The target is a carrier domain-containing protein from Nocardiopsaceae: MPSQNHLPSREEVSAWLAERVARHARLRPQDVEADRPLTDYGLDSVSVFVLCGEFEDRHRVQVEPTSVWEHPTVRTLTDLLMESVAARDTLPSGTSGGDL

The starting antibody Fv, numbered sequentially along each chain: VH: QVQLQQPGAELVKPGASVRLSCKASGYTFTNYDIYWVRQRPGQGLQSIGGIIQRIDKINFNERFKTKATLTVDKSSSIAYLQLNSLTSEDSAVYYCTRSGPGESYGAFEYWGQGTLVTVSA VL: DIQMTQTTSSLSASLGDRVTISCRASQDISEYLNWYQQKPDGTVKLLIYYASNLHSGVSSRFSGSGSGTDYSLTIKNLEQEDIATYFCQQVYYSPDTFGGGTKLEIK

The predicted pose of the binder on its target:
Amino acid sequence: MPSQNHLPSREEVSAWLAERVARHARLRPQDVEADRPLTDYGLDSVSVFVLCGEFEDRHRVQVEPTSVWEHPTVRTLTDLLMESVAARDTLPSGTSGGDL
Amino acid sequence: QVQLQQPGAELVKPGASVRLSCKASGYTFTNYDIYWVRQRPGQGLQSIGGIIQRIDKINFNERFKTKATLTVDKSSSIAYLQLNSLTSEDSAVYYCTRSGPGESYGAFEYWGQGTLVTVSA
Amino acid sequence: DIQMTQTTSSLSASLGDRVTISCRASQDISEYLNWYQQKPDGTVKLLIYYASNLHSGVSSRFSGSGSGTDYSLTIKNLEQEDIATYFCQQVYYSPDTFGGGTKLEIK
């Protein structure tokens, strides 16, 4: 099995998150506001952890769980998830981090 | 049966404002969202935005944020689209639609018959 | 904005035919794709939602398929009442966007 075909863009991750939130709240994905607390959509901390686990499995990354306790939004959770994608893409040697 | 009633036509002068109505019946109005769609002559459909009543929020297509104002009168089950500073480019048919939860994944399930807005000098 | 392309703007077919109308999205829209029928008098109704689900009260002669960026609407046993313009719509990315439409005529 190929490990993956492409790395997700920020736009793709944000849209994926909005879709998962919308499905829970019975909204269209584009109706989800990026800066609204996810608890306003009825997502509790367990639901958010499950969502992060789905992202980990889909992209073979590790997501740091402490940030989900800070009243996440689609925007802030996208930031967190994109950090985990970047971390997987770079080796933990320090020498590969020069592409900034 | 779900019905969205719109007036057939509005004739307005450039620079004026117009408020288009959409009267809903046959369902519990506040449980669903109302969206508006524009169709210029000979062209396709373009979403304007809507009121997501279940969370009391307005979702605009950014191209219409300054052109349009969306409101509802919940007691009368009427949605309104106000168009400001009209030009001839605003001449179009304006549809209201019902969108919301349920089996349709928020598709535009029911449509009004549309209001033809004509902006003429 | 996500571009929705219906490359066939006009289509002519015979009664009883099977026709397929295509719609391509500029990005993967995860099957958040709807199909609408607009009659010549301007009335619009939902046919298919979420790529392949038939809306209540719509004839089973209509079906939808596709995934990712490529979607299609199929009409079998074409009838006179099927004269209309058919639009696809994505509702995955903000703002939602429609295809340019495919006008179906029956010869």

All structures and binding effects described here come from computer prediction, not from measurement.

## Mutant 1: heavy-chain R54Q

In CDR-H2, R54 hydrogen-bonds to the backbone of target A25 and R26. With glutamine there, predicted affinity is about the same, and the starting design remains the current lead.

Q54 makes no lasting contact, and the antibody shifts on the target. Heavy-chain Y105 gains a backbone hydrogen bond with target R26, while light-chain Y32 trades target E19 for L27. The new contacts may offset those lost.

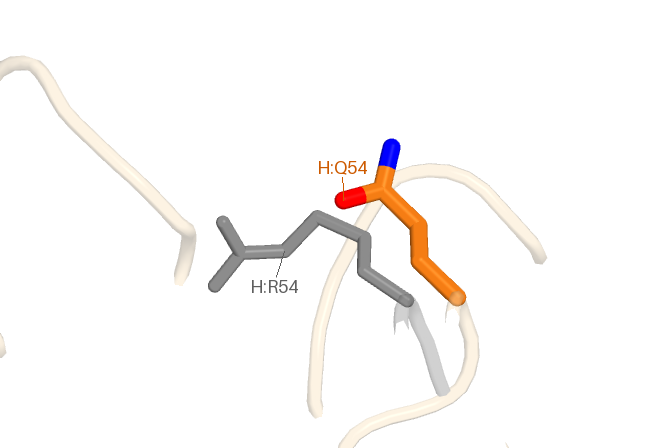
Heavy-chain R54Q, with the old binder laid onto the new pose, the old side chain gray and the new one orange; target residues, blue in these close-ups, are too distant to appear. Here and below, any dashes link polar atoms that lie close in one sampled model; the description keeps to bonds found in a majority of the models.

## Mutant 2: heavy-chain I55F

Next door, I55 only grazes target L27 and Y41. The modelled interface improves with phenylalanine, and this mutant becomes the current lead.

F55 rests against target L27, R36 and Y41, and its backbone hydrogen-bonds to R36. The larger ring probably fills a partly hydrophobic patch that isoleucine could hardly reach. CDR-H3 also gains contacts, with G102 bonding to target R26 and Y105 meeting L27.

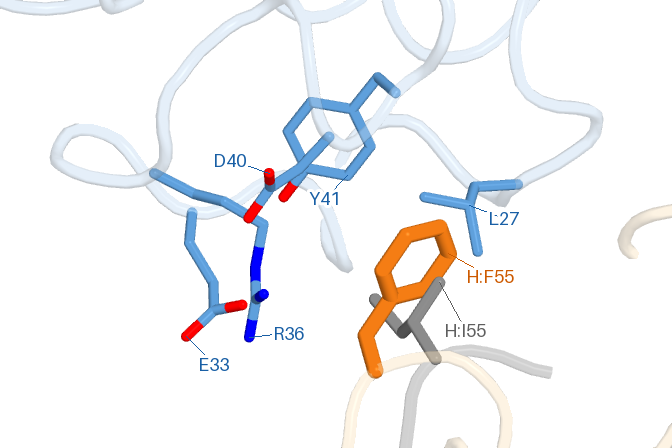
Heavy-chain I55F with target L27, E33, R36, D40 and Y41.

## Mutant 3: heavy-chain N31W

N31, in CDR-H1, has no consistent contact with the target. Swapping it for tryptophan is expected to hurt, so the asparagine stays.

W31 finds no partner either. Heavy-chain G102 and Y105 lose their hold on target R26 and L27, while CDR-L3 gains contact with target E11 and A15. Any cost is presumably indirect, perhaps through CDR-H3.

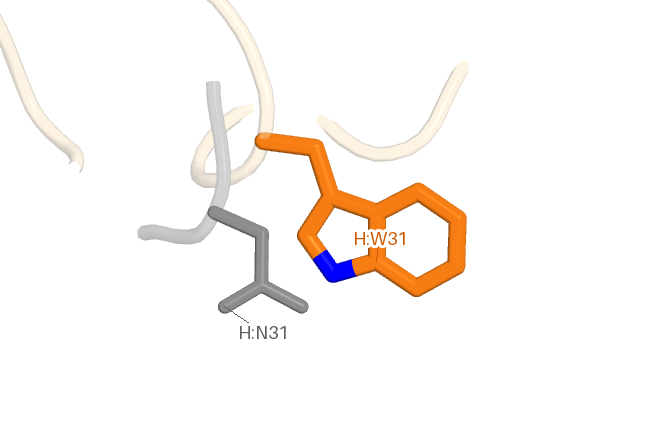
Heavy-chain N31W, with no target residue near enough to draw.

## Mutant 4: light-chain Y93R

In the current lead, Y93 of CDR-L3 just brushes target Q30. Arginine leaves predicted affinity essentially unchanged and is not kept.

R93 skims target E11, A15 and Q30 without forming a salt bridge to the glutamate. An opposite charge nearby seems to offer little when the side chains hardly meet.

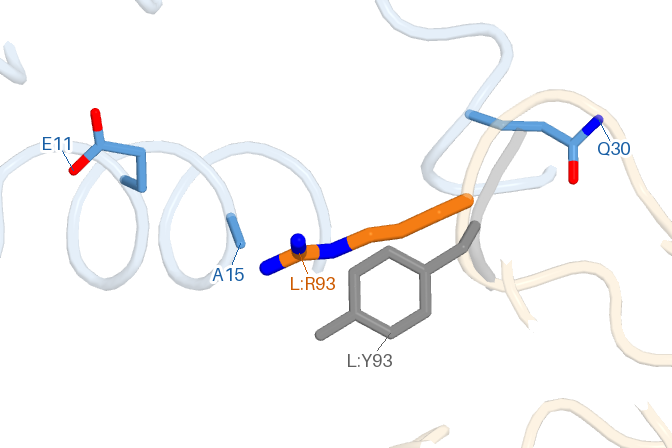
Light-chain Y93R with target E11, A15 and Q30.

## Mutant 5: heavy-chain Y105D

The CDR-H3 residue Y105 lies against target R23, R26 and L27. With aspartate in its place, the modelled interface deteriorates, and the swap is dropped.

D105 does form a salt bridge with target R26, but gives up R23 and L27. That charge pair is apparently a poor exchange for a broad ring that can cover both arginine and leucine side chains.

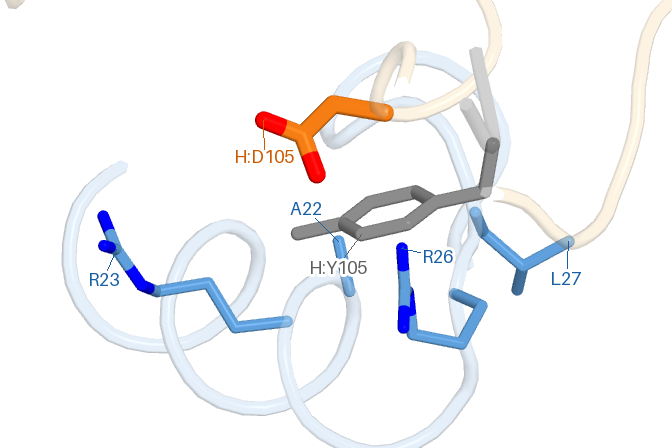
Heavy-chain Y105D with target A22, R23, R26 and L27.

## Mutant 6: heavy-chain F55Y

F55 contacts target L27, R36 and Y41. Adding a hydroxyl makes no real difference to predicted affinity, so the current lead keeps phenylalanine.

Y55 has the same partners and the same backbone hydrogen bond to target R36. The shared aromatic ring is probably what counts.

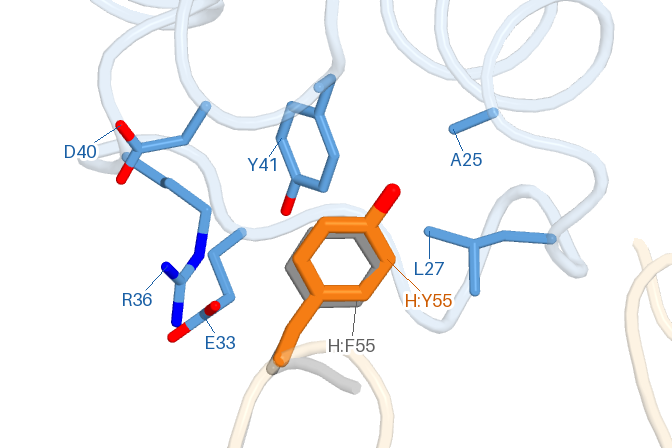
Heavy-chain F55Y with target A25, L27, E33, R36, D40 and Y41.

## Mutant 7: heavy-chain Y105I

This swap puts isoleucine where tyrosine spans target R23, R26 and L27. Predicted affinity is lower, and Y105 stays.

I105 reaches only target R26. Hydrophobic character alone seems insufficient, perhaps because a branched side chain lacks the ring's length and flat face.

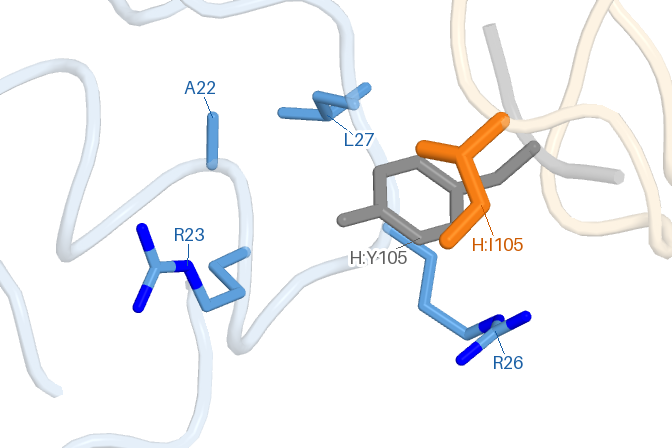
Heavy-chain Y105I with target A22, R23, R26 and L27.

## Mutant 8: heavy-chain Y105V

Valine now replaces the same tyrosine beside target R23, R26 and L27. The swap is expected to hurt and is not carried forward.

V105 touches target R26 and L27 but, like aspartate and isoleucine, misses R23. Together, these mutants suggest that the position benefits from a large aromatic side chain.

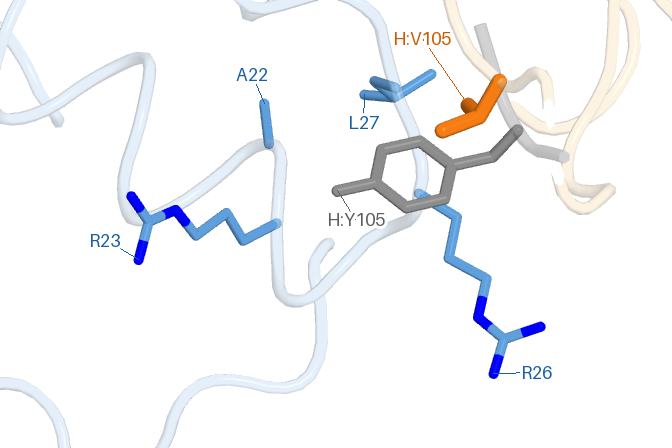
Heavy-chain Y105V with target A22, R23, R26 and L27.

## Mutant 9: light-chain Y92N

Y92, in CDR-L3, leans on target E19 and P29 and shares a backbone hydrogen bond with Q30. The modelled interface deteriorates with asparagine, so tyrosine is retained.

N92 has only glancing contact with target P29 and Q30. Aromatic rings sit well against proline, and a short polar side chain probably cannot replace that surface.

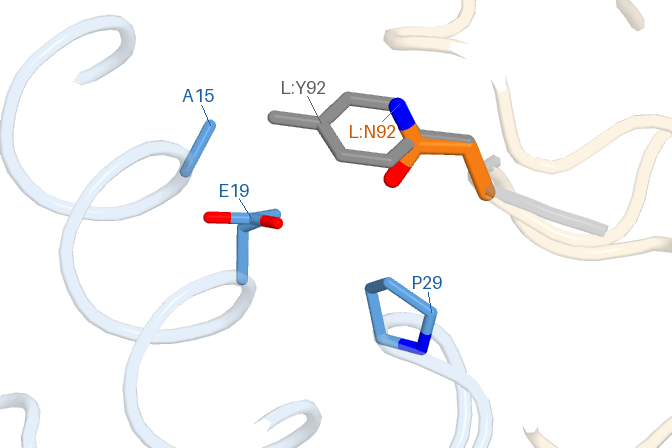
Light-chain Y92N with target A15, E19 and P29.

## Mutant 10: light-chain P95K

Further along CDR-L3, P95 lightly touches target Q30. Lysine gives lower predicted affinity, leaving the current lead in place.

K95 is just as peripheral, and its neighbor S94 loses contact with target Q30. The contacts explain little, though proline's rigidity may help hold the loop in shape.

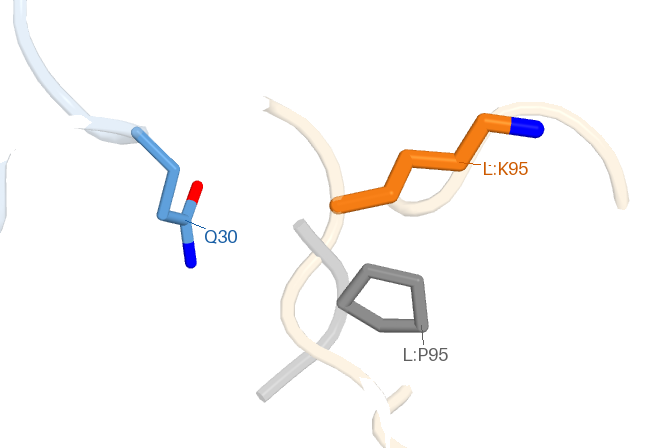
Light-chain P95K with target Q30.

## Mutant 11: heavy-chain K57Y

Back in CDR-H2, K57 sits against target D31 and E33. Predicted affinity is higher with tyrosine, and I55F + K57Y becomes the current lead.

Y57 keeps both partners. Elsewhere in the heavy chain, Y35 gains contact with target D31, F108 meets R28, and N59 hydrogen-bonds to the Q30 backbone. Lysine had no salt bridge with either acidic residue, so a ring may simply fit better and help seat its neighbors.

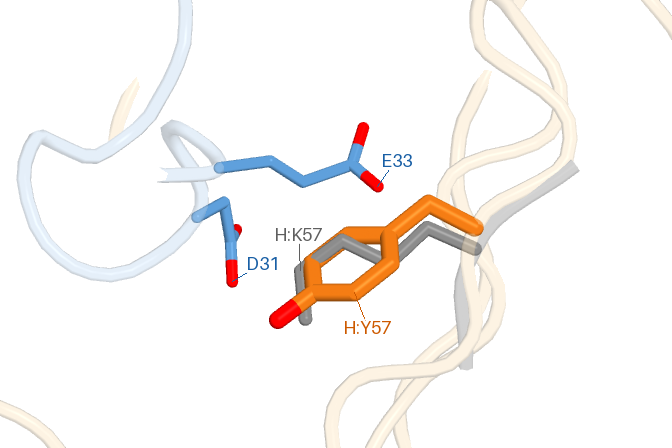
Heavy-chain K57Y with target D31 and E33.

## Mutant 12: light-chain V91T

V91, in CDR-L3, rests on target R28. With the similarly shaped but more polar threonine, the modelled interface holds level, and the swap is set aside.

T91 still contacts target R28, suggesting that either small branched residue fits. Heavy-chain G102 and Y105 lose contacts with target R26 and L27 at no evident cost, so individual contacts are an imperfect guide.

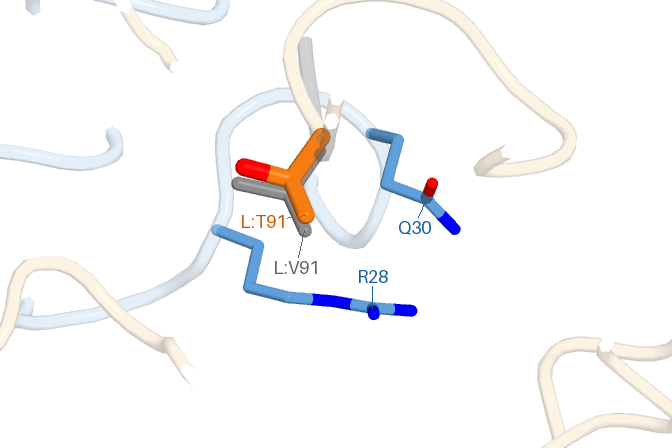
Light-chain V91T with target R28 and Q30.

## Mutant 13: heavy-chain G106T

G106, in CDR-H3, makes only marginal contact with target R28. Threonine is expected to help and joins the current lead.

T106 itself hardly meets R28, but that arginine changes partners. It gains a salt bridge with heavy-chain D33, loses one with light-chain D96, and parts from heavy-chain Y35 and F108. It also ends up near the like charge of heavy-chain R54, while Y35 gains a hydrogen bond to target Q30. Replacing flexible glycine may reshape the loop and favor this arrangement.

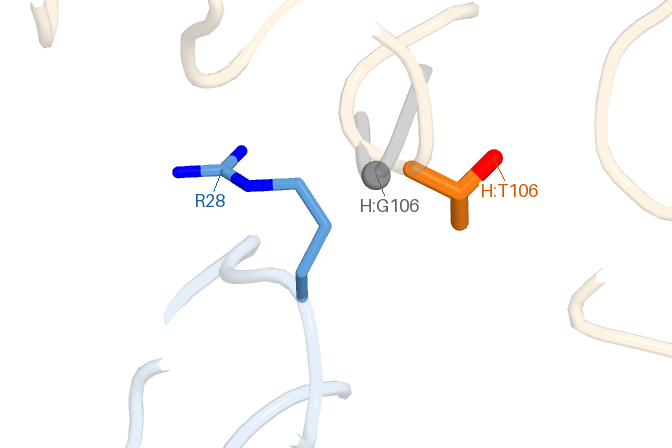
Heavy-chain G106T with target R28.

## Mutant 14: heavy-chain N31W

N31 still has no regular target partner when tryptophan is tried on the updated lead. This time predicted affinity hardly moves, and the swap is not adopted.

W31 again makes no lasting contact, and heavy-chain Y35 loses its hydrogen bond to target Q30. The earlier penalty may have depended on the surrounding residues, but in neither setting does the extra bulk add interface.

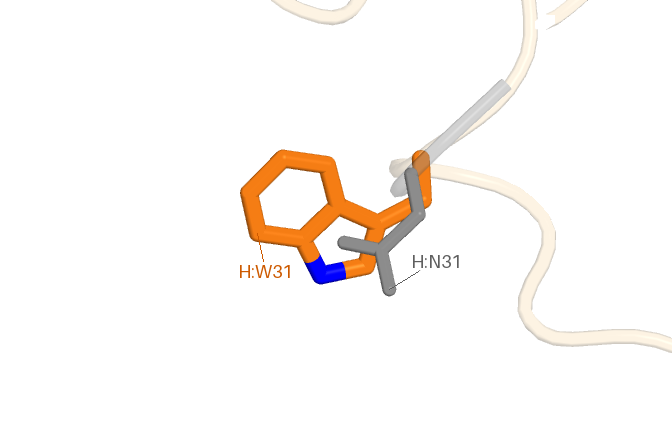
Heavy-chain N31W, with no target residue within drawing range.

## Mutant 15: light-chain V91T

V91 now touches target R28 and shares a backbone hydrogen bond with Q30. Threonine once more leaves the modelled interface about as good as before, so valine stays.

T91 preserves both interactions. Light-chain Y92 and D96 gain backbone hydrogen bonds to target Q30 while heavy-chain N59 loses a bond to it, changes that may roughly cancel.

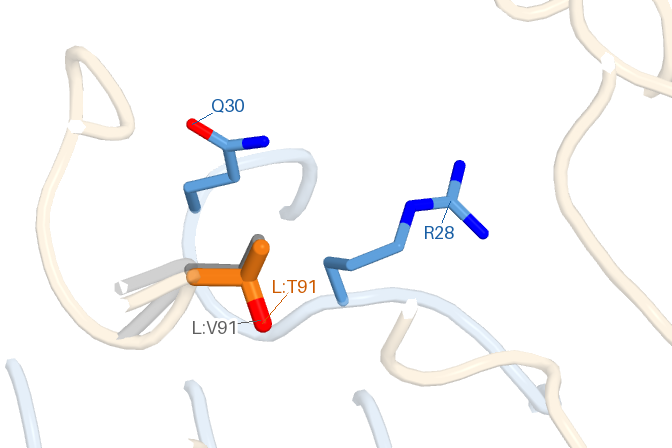
Light-chain V91T beside target R28 and Q30.

## The final design

The best design carries heavy-chain I55F + K57Y + G106T, with the light chain unchanged. Its interface is confidently modelled, and its predicted affinity is far higher than at the start.

Its sequences are: VH: QVQLQQPGAELVKPGASVRLSCKASGYTFTNYDIYWVRQRPGQGLQSIGGIIQRFDYINFNERFKTKATLTVDKSSSIAYLQLNSLTSEDSAVYYCTRSGPGESYTAFEYWGQGTLVTVSA VL: DIQMTQTTSSLSASLGDRVTISCRASQDISEYLNWYQQKPDGTVKLLIYYASNLHSGVSSRFSGSGSGTDYSLTIKNLEQEDIATYFCQQVYYSPDTFGGGTKLEIK

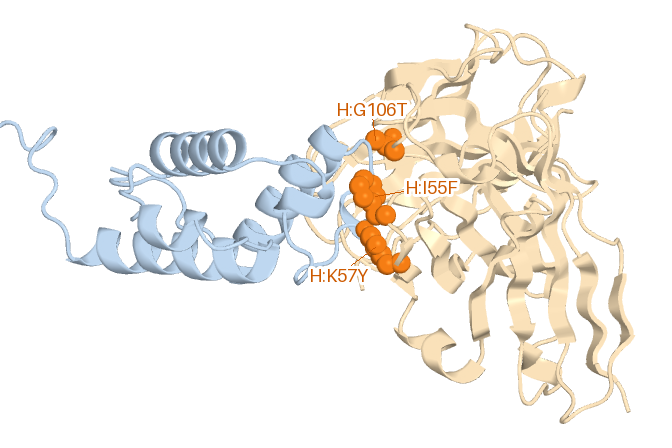
The whole final complex, with the target pale blue, the binder pale orange and side chains that differ from the start as orange spheres.

## What this target wants

The predictions favor aromatic side chains around the target's R26 to D31 stretch and the nearby Y41. Heavy-chain 55 takes phenylalanine or tyrosine against target L27 and Y41. Tyrosine suits heavy-chain 57, which in the final model reaches target D31, E33 and R36 and hydrogen-bonds to Y41. Tyrosine is also preferred at heavy-chain 105, over target R26 and L27, and at light-chain 92, over target E19 and P29.

Polar contacts fill the center. Heavy-chain D33 pairs with target R28, and heavy-chain Y35 and N59 hydrogen-bond to target Q30 and D31, though none of these three was varied. Threonine at heavy-chain 106 and proline at light-chain 95 are favored, possibly for loop shape, while light-chain 91 accepts valine or threonine.

The models argue against shrinking the tyrosines at heavy-chain 105 and light-chain 92, even when the swap at 105 brings a salt bridge. They also show no reward for bulk at heavy-chain 31 or positive charge at light-chain 93 and 95, where the new side chains scarcely reach the target.